# Reading the interface of a minibinder for an Aha1-like protein

The target is an Activator of Hsp90 ATPase homologue 1/2-like C-terminal domain-containing protein from Chloroflexota.

Target sequence: MPDVTLQATVPLPPEDAFDIFVQQMDIWWPRRGVFPYSFAPVGTRPLHIRFEPQLGGRYYETFLDETEYEIGRITLYQPPERLAYTWQDPAWQSETRIALAFSAEENGARVVYEQDGFAQAGAPDLAAYYQIGCRQTLSAYVAHCQALYELGHLSQQASSSYASRPPTRSMI

Starting binder, 72 residues: NEEEEEDMKVLLKMLKKFLDDANKGKKPPSSQYSAIKRLLRYFMENPDVYSKFAKEYFTDDELRELVRLFFN

Structure prediction before any mutation:
């Protein structure tokens, strides 16, 4: 049984859910909460968190001082269904492994998130910390997907109700 | 809410374990220091969260020792 196991649903098809997770992580990654994950050293601040979206691509954080930290690498890249990558703190003896599975549901996608390897990393007690933190991180991702879904509906509704309103603000 | 309260209990029990080990002369594995420091910093920056939950798990002396161990 993995150290961390989470699941959620999003109101988007698996193709969109996968792409938003990978390519928009810099937008939805939590900046506040119990423990916003960042590897920024003392004296600088986090700037971006990104994937290079391909097998063997980097998973990395950048900082305001123009330095970077490679968190890990993509070990499986099978859009839209499967993503796996590594996550290593500089203090750990080895990396942990993260895996996501995206599957179709009637009204969107199911997302399963797993992480394992804390004992091998020499950090067995951090599994509980990461379960809590990854739940909060995944919740931010879900909220972002929900916001994008709502924006898509508003855009479609605006197109359908093309009947124009007079530009009242331009007359003031 | 109940999920956030349960999350806080888990985190505080983890910190209590680290303190108890330190009092037995056993340092936590160095691989866990950065996460412990991040969690302690979060509590120090959010005193309302700290006050609400920490008093049920730590004496004042224990809290001072935790801070000393990781920020000294």
């Amino acid at each position: 049984m993995p150290d961390v196991t989470l699941q959620a649903t999003v109101p988007l098809p698996p193709e969109d859910a996968f792409d938003i997770f990978v390519q928009q992580m810099d937008i939805w990654w939590p900046r506040r909460g119990v423990f916003p994950y960042s590897f920024a050293p003392v004296g600088t601040r986090p700037l971006h968190i990104r994937f290079e979206p391909q097998l063997g691509g980097r998973y990395y954080e950048t900082f305001l001082d123009e330095t970077e930290y490679e968190i890990g690498r993509i070990t499986l890249y099978q859009p839209p269904e499967r993503l796996a990558y590594t996550w290593q703190d500089p203090a750990w003896q080895s990396e942990t492994r993260i895996a996501l599975a995206f599957s179709a549901e009637e009204n969107g996608a199911r997302v399963v998130y797993e992480q394992d390897g804390f004992a091998q990393a020499g950090a067995p007690d951090l599994a509980a910390y990461y379960q809590i933190g990854c739940r909060q991180t995944l919740s931010a991702y879900v909220a972002h997907c929900q916001a994008l879904y709502e924006l898509g509906h508003l855009s479609q509704q605006a197109s359908s109700s093309y009947a124009s309103r007079p530009p009242t603000r331009s007359m003031i | 809410n109940e999920e956030e309260e349960e999350d806080m209990k888990v985190l505080l029990k983890m910190l209590k374990k680290f303190l108890d080990d330190a009092n037995k002369g056993k340092k936590p594995p160095s691989s866990q220091y950065s996460a412990i420091k991040r969690l302690l910093r979060y509590f120090m920056e959010n005193p309302d969260v700290y006050s609400k939950f920490a008093k049920e798990y730590f004496t004042d002396d224990e809290l001072r020792e935790l801070v000393r161990l990781f920020f000294n």

The site combines the target's helical residues from A121 to R135 with loops around V34 and W92. All structures and binding changes here come from computed predictions, not measurements.

Each variant is made from the best design so far, the parent. Changed positions belong to the binder, and the residues they touch belong to the target.

## Helix 1 and the target's Y129

Problem 1. The changes are E to Q at position 3, M to I at 14, S to D at 51 and Y to I at 57. E3 forms a salt bridge with R135, M14 packs against Y129, and the others make no lasting contact. Is this variant predicted to bind less well than the parent?

Solution. No, better binding is predicted, and this variant becomes the parent. Q3 touches R135 without the salt bridge, and I14 still meets Y129. Binder F18 leaves D125, and hydrogen bonds from binder S31 to W92 and binder S34 to D89 disappear. Isoleucine may fit the aromatic ring well, but no change is isolated, and the contacts do not explain the gain.

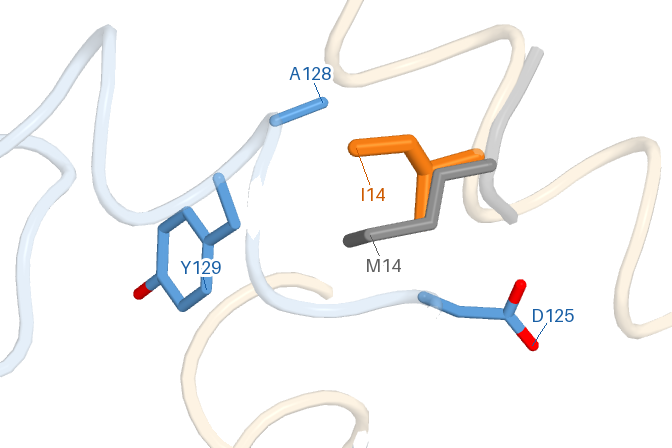
M to I at 14 near target D125, A128 and Y129, with old side chains gray, new ones orange and target residues blue. These views use one predicted model apiece and draw its polar contacts as dashes; the description keeps to bonds found in a majority of the models.

## Helix 2 and the target's D89

Problem 2. The changes are V to T at position 10, A to V at 22 and S to K at 34. V10 rests on I132, A22 has no steady partner, and S34 grazes D89 and A91. Does this improve or worsen modelled binding?

Solution. It worsens predicted binding. K34 gains a salt bridge with D89 and T10 keeps I132, but binder S31 loses its packing on W92, while binder Q32 loses A123 and its hydrogen bond to the D125 backbone. These losses may outweigh the new charge pair.

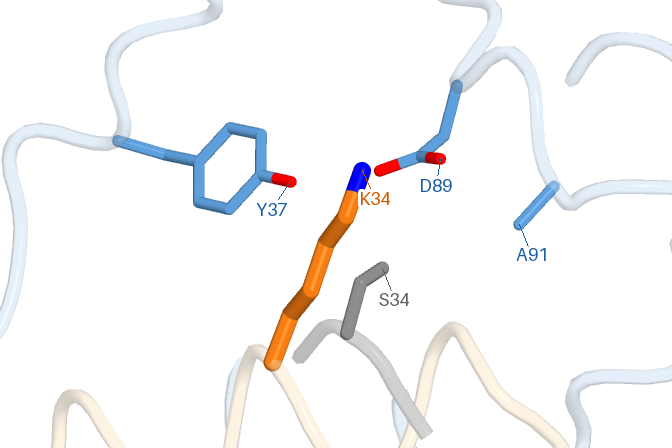
S to K at 34 near target Y37, D89 and A91.

Problem 3. Here S to K at position 34 comes with R to I at 41 and A to F at 54. S34 skims D89 and A91; the others have no steady partner. Is this expected to be a stronger binder than the parent?

Solution. Yes, it is predicted to be stronger and becomes the parent. None of the new residues holds a target contact, so the interface offers no explanation. Lysine at 34 appears in both a worse and a better variant, so its own effect is unresolved.

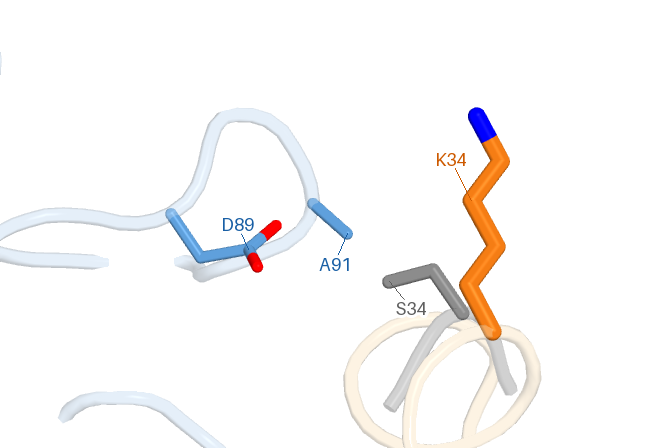
S to K at 34 near target D89 and A91.

## The paired helices across the site

Problem 4. The changes are V to S at position 10, I to A at 14, Q to S at 32 and Y to I at 42. V10 touches I132, I14 touches Y129, and Y42 covers G33 and V34. Q32 lies against A123, D125 and L126, hydrogen bonding to D125's side chain and backbone. Would one anticipate a drop in predicted binding?

Solution. Yes, far weaker binding is predicted, with no reliable placement on the target. Every side chain shrinks, probably leaving gaps along both helices.

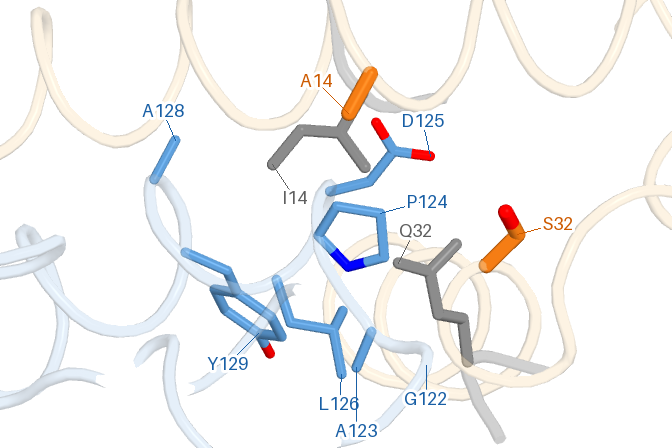
Q to S at 32 and I to A at 14, overlaid on the parent's pose near target D125, L126 and Y129.

Problem 5. The changes are Q to I at position 32, R to S at 38 and V to I at 67. Q32 hydrogen bonds to D125, R38 now rests on P36, and V67 has no steady partner. Does computed binding improve or worsen?

Solution. It worsens greatly in the prediction, and the binder shifts. I32 meets L126 and Y129, and binder S38 keeps P36. Binder L11 trades V34 for F35, and binder S31 loses W92 and G122, though binder P29 gains L126 and binder S30 gains D89. Isoleucine cannot replace glutamine's hydrogen bonds, which may hold helix 2 in position.

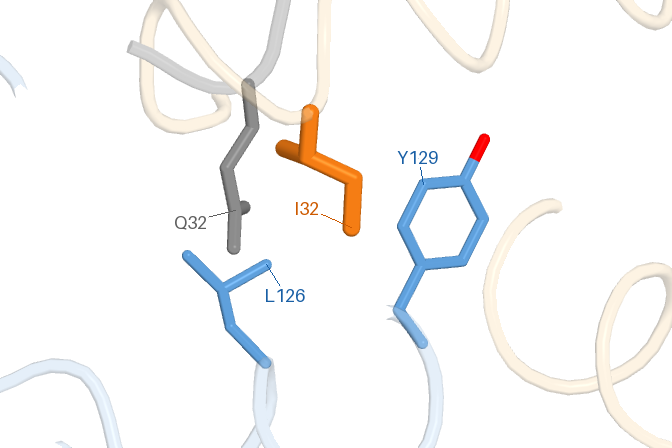
Q to I at 32 near target L126 and Y129, with the parent overlaid on the new pose.

Problem 6. The changes are Q to E at position 3, D to I at 7 and Y to V at 42. Q3 touches R135, D7 touches I132 and pairs with R135, and Y42 covers G33 and V34. Is this variant expected to be stronger?

Solution. No, it is predicted to be far weaker, and its position is uncertain. Restoring E3 apparently cannot offset losing both the aspartate and the aromatic ring.

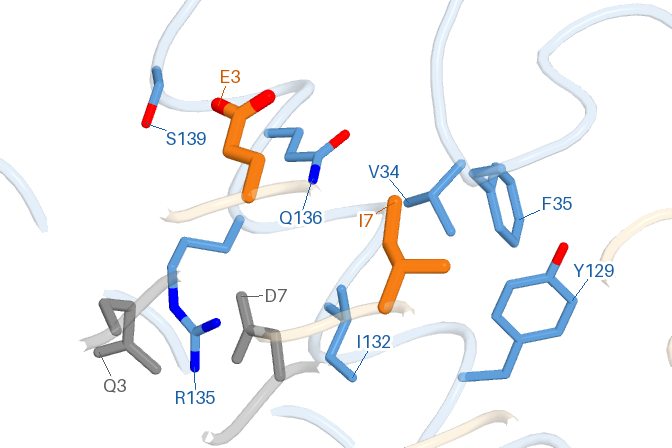
D to I at 7 and Q to E at 3, overlaid on the parent's pose near target I132 and R135.

Problem 7. The changes are D to G at position 7, K to Y at 17 and Y to D at 42. D7 and K17 form salt bridges with R135 and D125, and Y42 lies on G33 and V34. Is weaker binding predicted?

Solution. Yes, much weaker binding is expected, with no dependable docking. Neither salt bridge can form, and aspartate probably suits the nonpolar loop poorly.

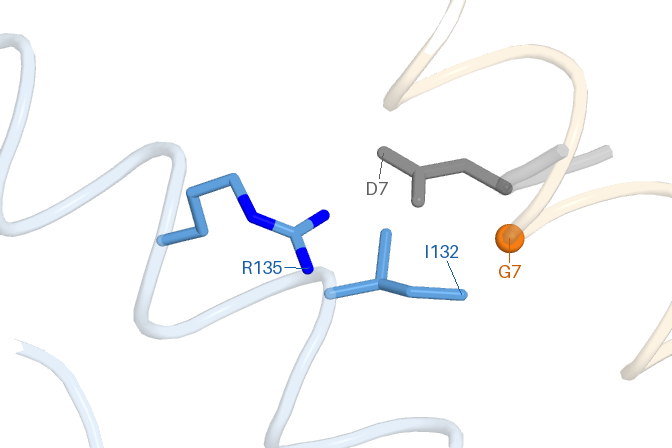
D to G at 7, overlaid on the parent's pose near target I132 and R135.

Problem 8. The changes are L to P at position 11, A to Y at 35 and I to V at 36. L11 spans V34, Y129 and I132, A35 sits against L126 and Y129, and I36 brushes L126. Does this help or hurt modelled binding?

Solution. It hurts predicted binding badly. Y35 adds packing with F35, P36 and Y130 and hydrogen bonds to D89 and Y130; binder K34 also reaches D89. But P11 keeps only I132, V36 has no steady partner, and binder S31 and Q32 lose contacts. Proline probably distorts helix 1, and tyrosine may wedge helix 2 away.

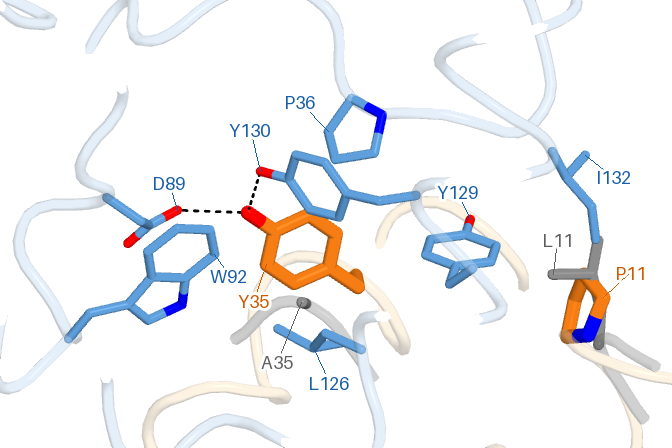
A to Y at 35 and L to P at 11 near target D89, Y129, Y130 and I132.

Problem 9. The changes are D to S at position 7, P to A at 29 and L to M at 39. D7 pairs with R135, P29 grazes G122 from a loop, and L39 touches Y129. Is this predicted to be a stronger binder?

Solution. No, the prediction is far weaker, without a trustworthy pose. The changes look mild, but serine lacks the charge for R135, and alanine may loosen the loop.

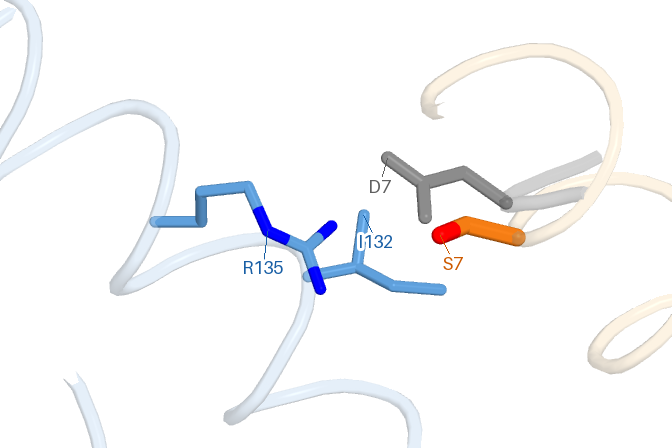
D to S at 7, overlaid on the parent's pose near target I132 and R135.

Problem 10. The changes are I to P at position 14, R to Y at 38, L to V at 39 and Y to H at 42. I14 and L39 meet Y129, R38 meets P36, and Y42 meets G33 and V34. Would one anticipate a fall in computed binding?

Solution. Yes, far weaker binding is predicted, and the placement is unreliable. Proline likely disrupts helix 1, while valine may fall short of Y129.

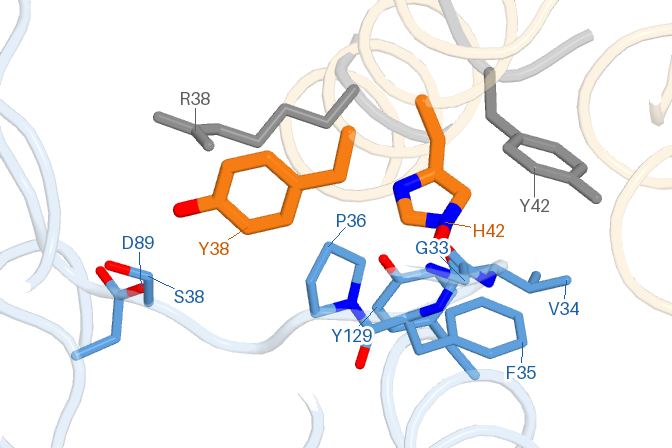
R to Y at 38 and Y to H at 42 near target G33, V34, P36 and D89.

## Helix 1 and the flanking target loops

Problem 11. The changes are D to S at position 7, L to I at 11, P to K at 29 and S to V at 30. D7 pairs with R135, L11 spans V34, Y129 and I132, and P29 and S30 brush G122 and A91, respectively. Does predicted binding improve or worsen?

Solution. Modelled binding worsens sharply, with no convincing pose. The lost salt bridge may contribute, and isoleucine may fit differently from leucine despite its equal size.

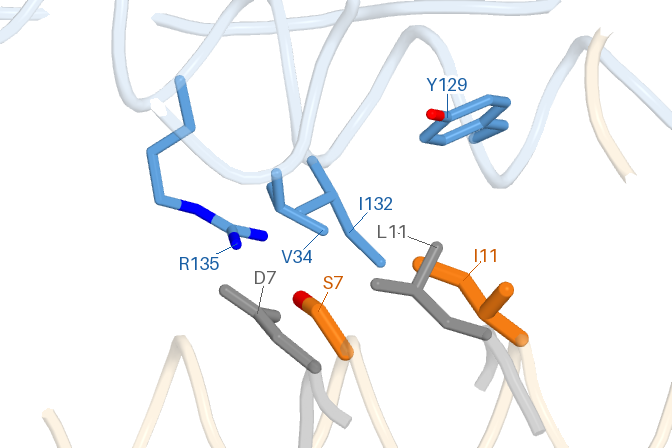
L to I at 11 and D to S at 7, overlaid on the parent's pose near target V34, Y129, I132 and R135.

Problem 12. The changes are D to S at position 7, K to E at 17 and Y to I at 42. D7 pairs with R135, K17 with D125, and Y42 covers G33 and V34. Is this variant expected to be stronger?

Solution. No, it is predicted to be much weaker and cannot be placed reliably. Both charge pairs are removed, and E17 would likely repel D125.

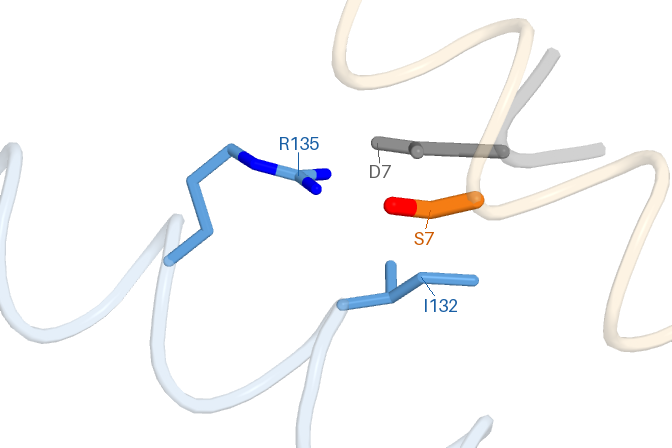
D to S at 7, overlaid on the parent's pose near target I132 and R135.

Problem 13. The changes are L to F at position 11, K to F at 17 and S to K at 31. L11 nestles among V34, Y129 and I132, K17 pairs with D125, and S31 touches W92 and hydrogen bonds to the G122 backbone. Is this variant predicted to bind less well?

Solution. Yes, far weaker binding is expected, with the pose in doubt. F17 cannot form a salt bridge, and F11 and K31 may crowd their sites.

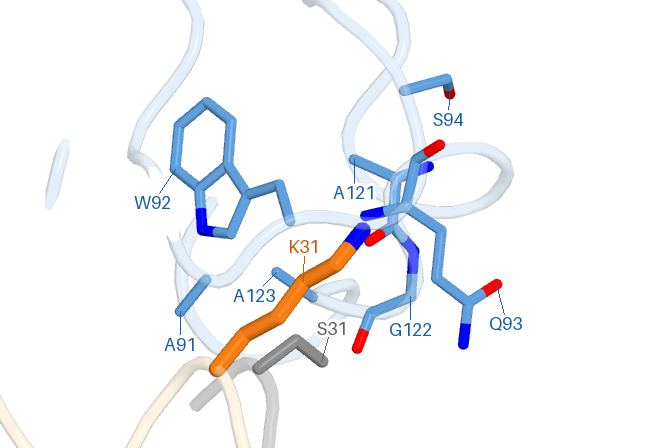
S to K at 31, overlaid on the parent's pose near target W92 and G122.

Problem 14. The changes are D to K at position 7, L to K at 11, S to G at 31 and Y to W at 42. Their main partners are R135 for D7, the patch around Y129 for L11, W92 and G122 for S31, and V34 for Y42. Does this help or hurt?

Solution. It greatly hurts predicted binding, and no credible pose emerges. K7 probably repels R135, K11 would bury a charge, and glycine lacks serine's hydroxyl.

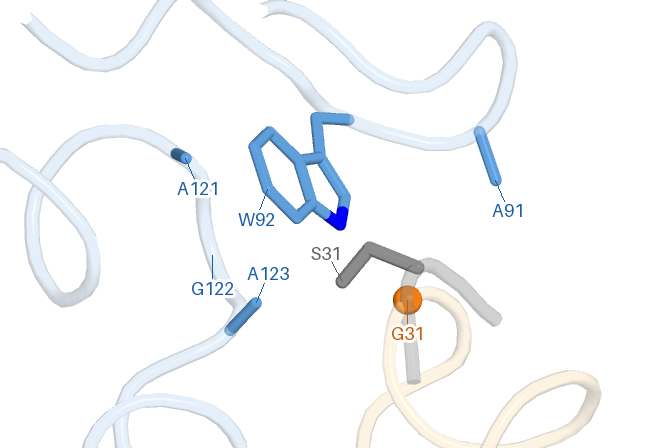
S to G at 31, overlaid on the parent's pose near target W92 and G122.

Problem 15. The changes are Q to E at position 3, L to W at 11, K to D at 17 and L to Y at 39. Q3 touches R135, K17 pairs with D125, and both leucines meet Y129. Is this expected to be a stronger binder?

Solution. No, computed binding is far weaker and the docking uncertain. Larger rings may crowd Y129, while D17 would face another acid.

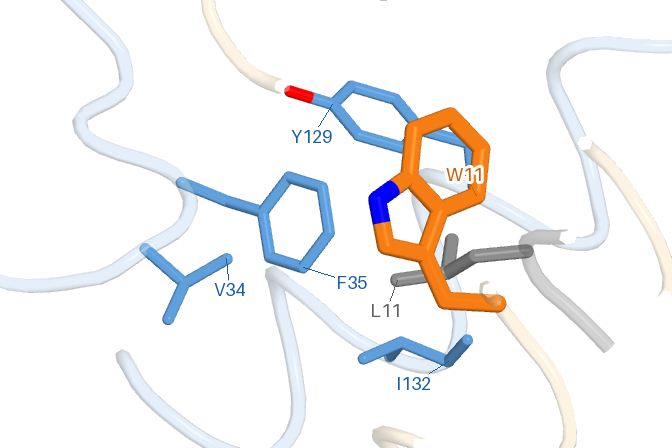
L to W at 11 near target V34, F35, Y129 and I132.

Problem 16. The changes are D to M at position 7, I to V at 14, A to L at 35 and Y to W at 42. D7 pairs with R135, I14 and A35 meet Y129, and Y42 covers G33 and V34. Would one anticipate a drop in modelled binding?

Solution. Yes, much weaker binding is predicted, without a dependable placement. Methionine removes the charge pair, and leucine may overfill alanine's space.

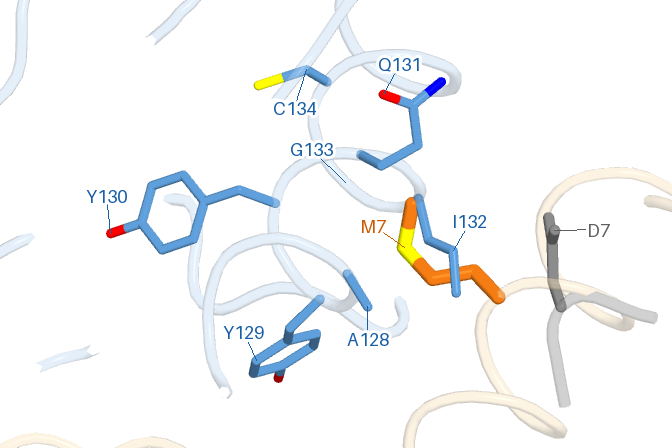
D to M at 7, overlaid on the parent's pose near target Y129 and I132.

## The whole interface

The best design is variant 3, which also carries the changes of variant 1. Its modelled interface is confident, and its predicted binding is far better than the starting binder's.

Final sequence: NEQEEEDMKVLLKILKKFLDDANKGKKPPSSQYKAIKRLLIYFMENPDVYDKFFKEIFTDDELRELVRLFFN

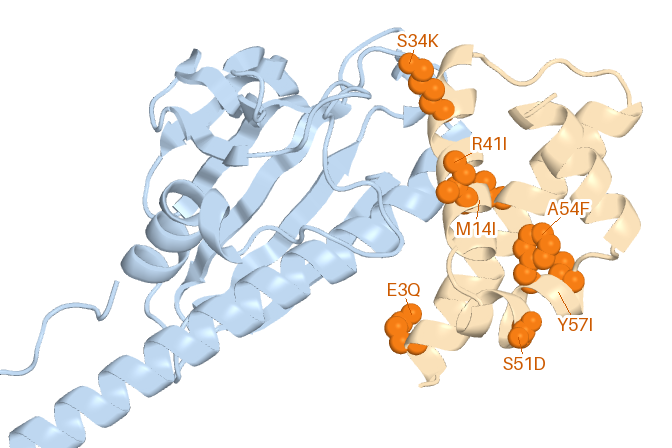
The final complex, with the target pale blue, the binder pale orange and side chains that differ from the start as orange spheres.

Every variant combines changes, so preferences at single positions remain inferences. The predictions favor a nonpolar center: binder L11, I14, L39 and a small A35 around target Y129, with binder V10 on I132 and Y42 over G33 and V34. Around it they favor an acid at 7 for R135, a base at 17 for D125, a small hydroxyl side chain at 31 for the G122 backbone, and glutamine at 32 to hydrogen bond with D125. A salt bridge from position 3 appears dispensable, and one to D89 guarantees no gain.

They disfavor removing or reversing the charges at 7 and 17, putting proline in helix 1, adding bulk at 11, 31 or 35, and stripping away the side chains at 32 and 42.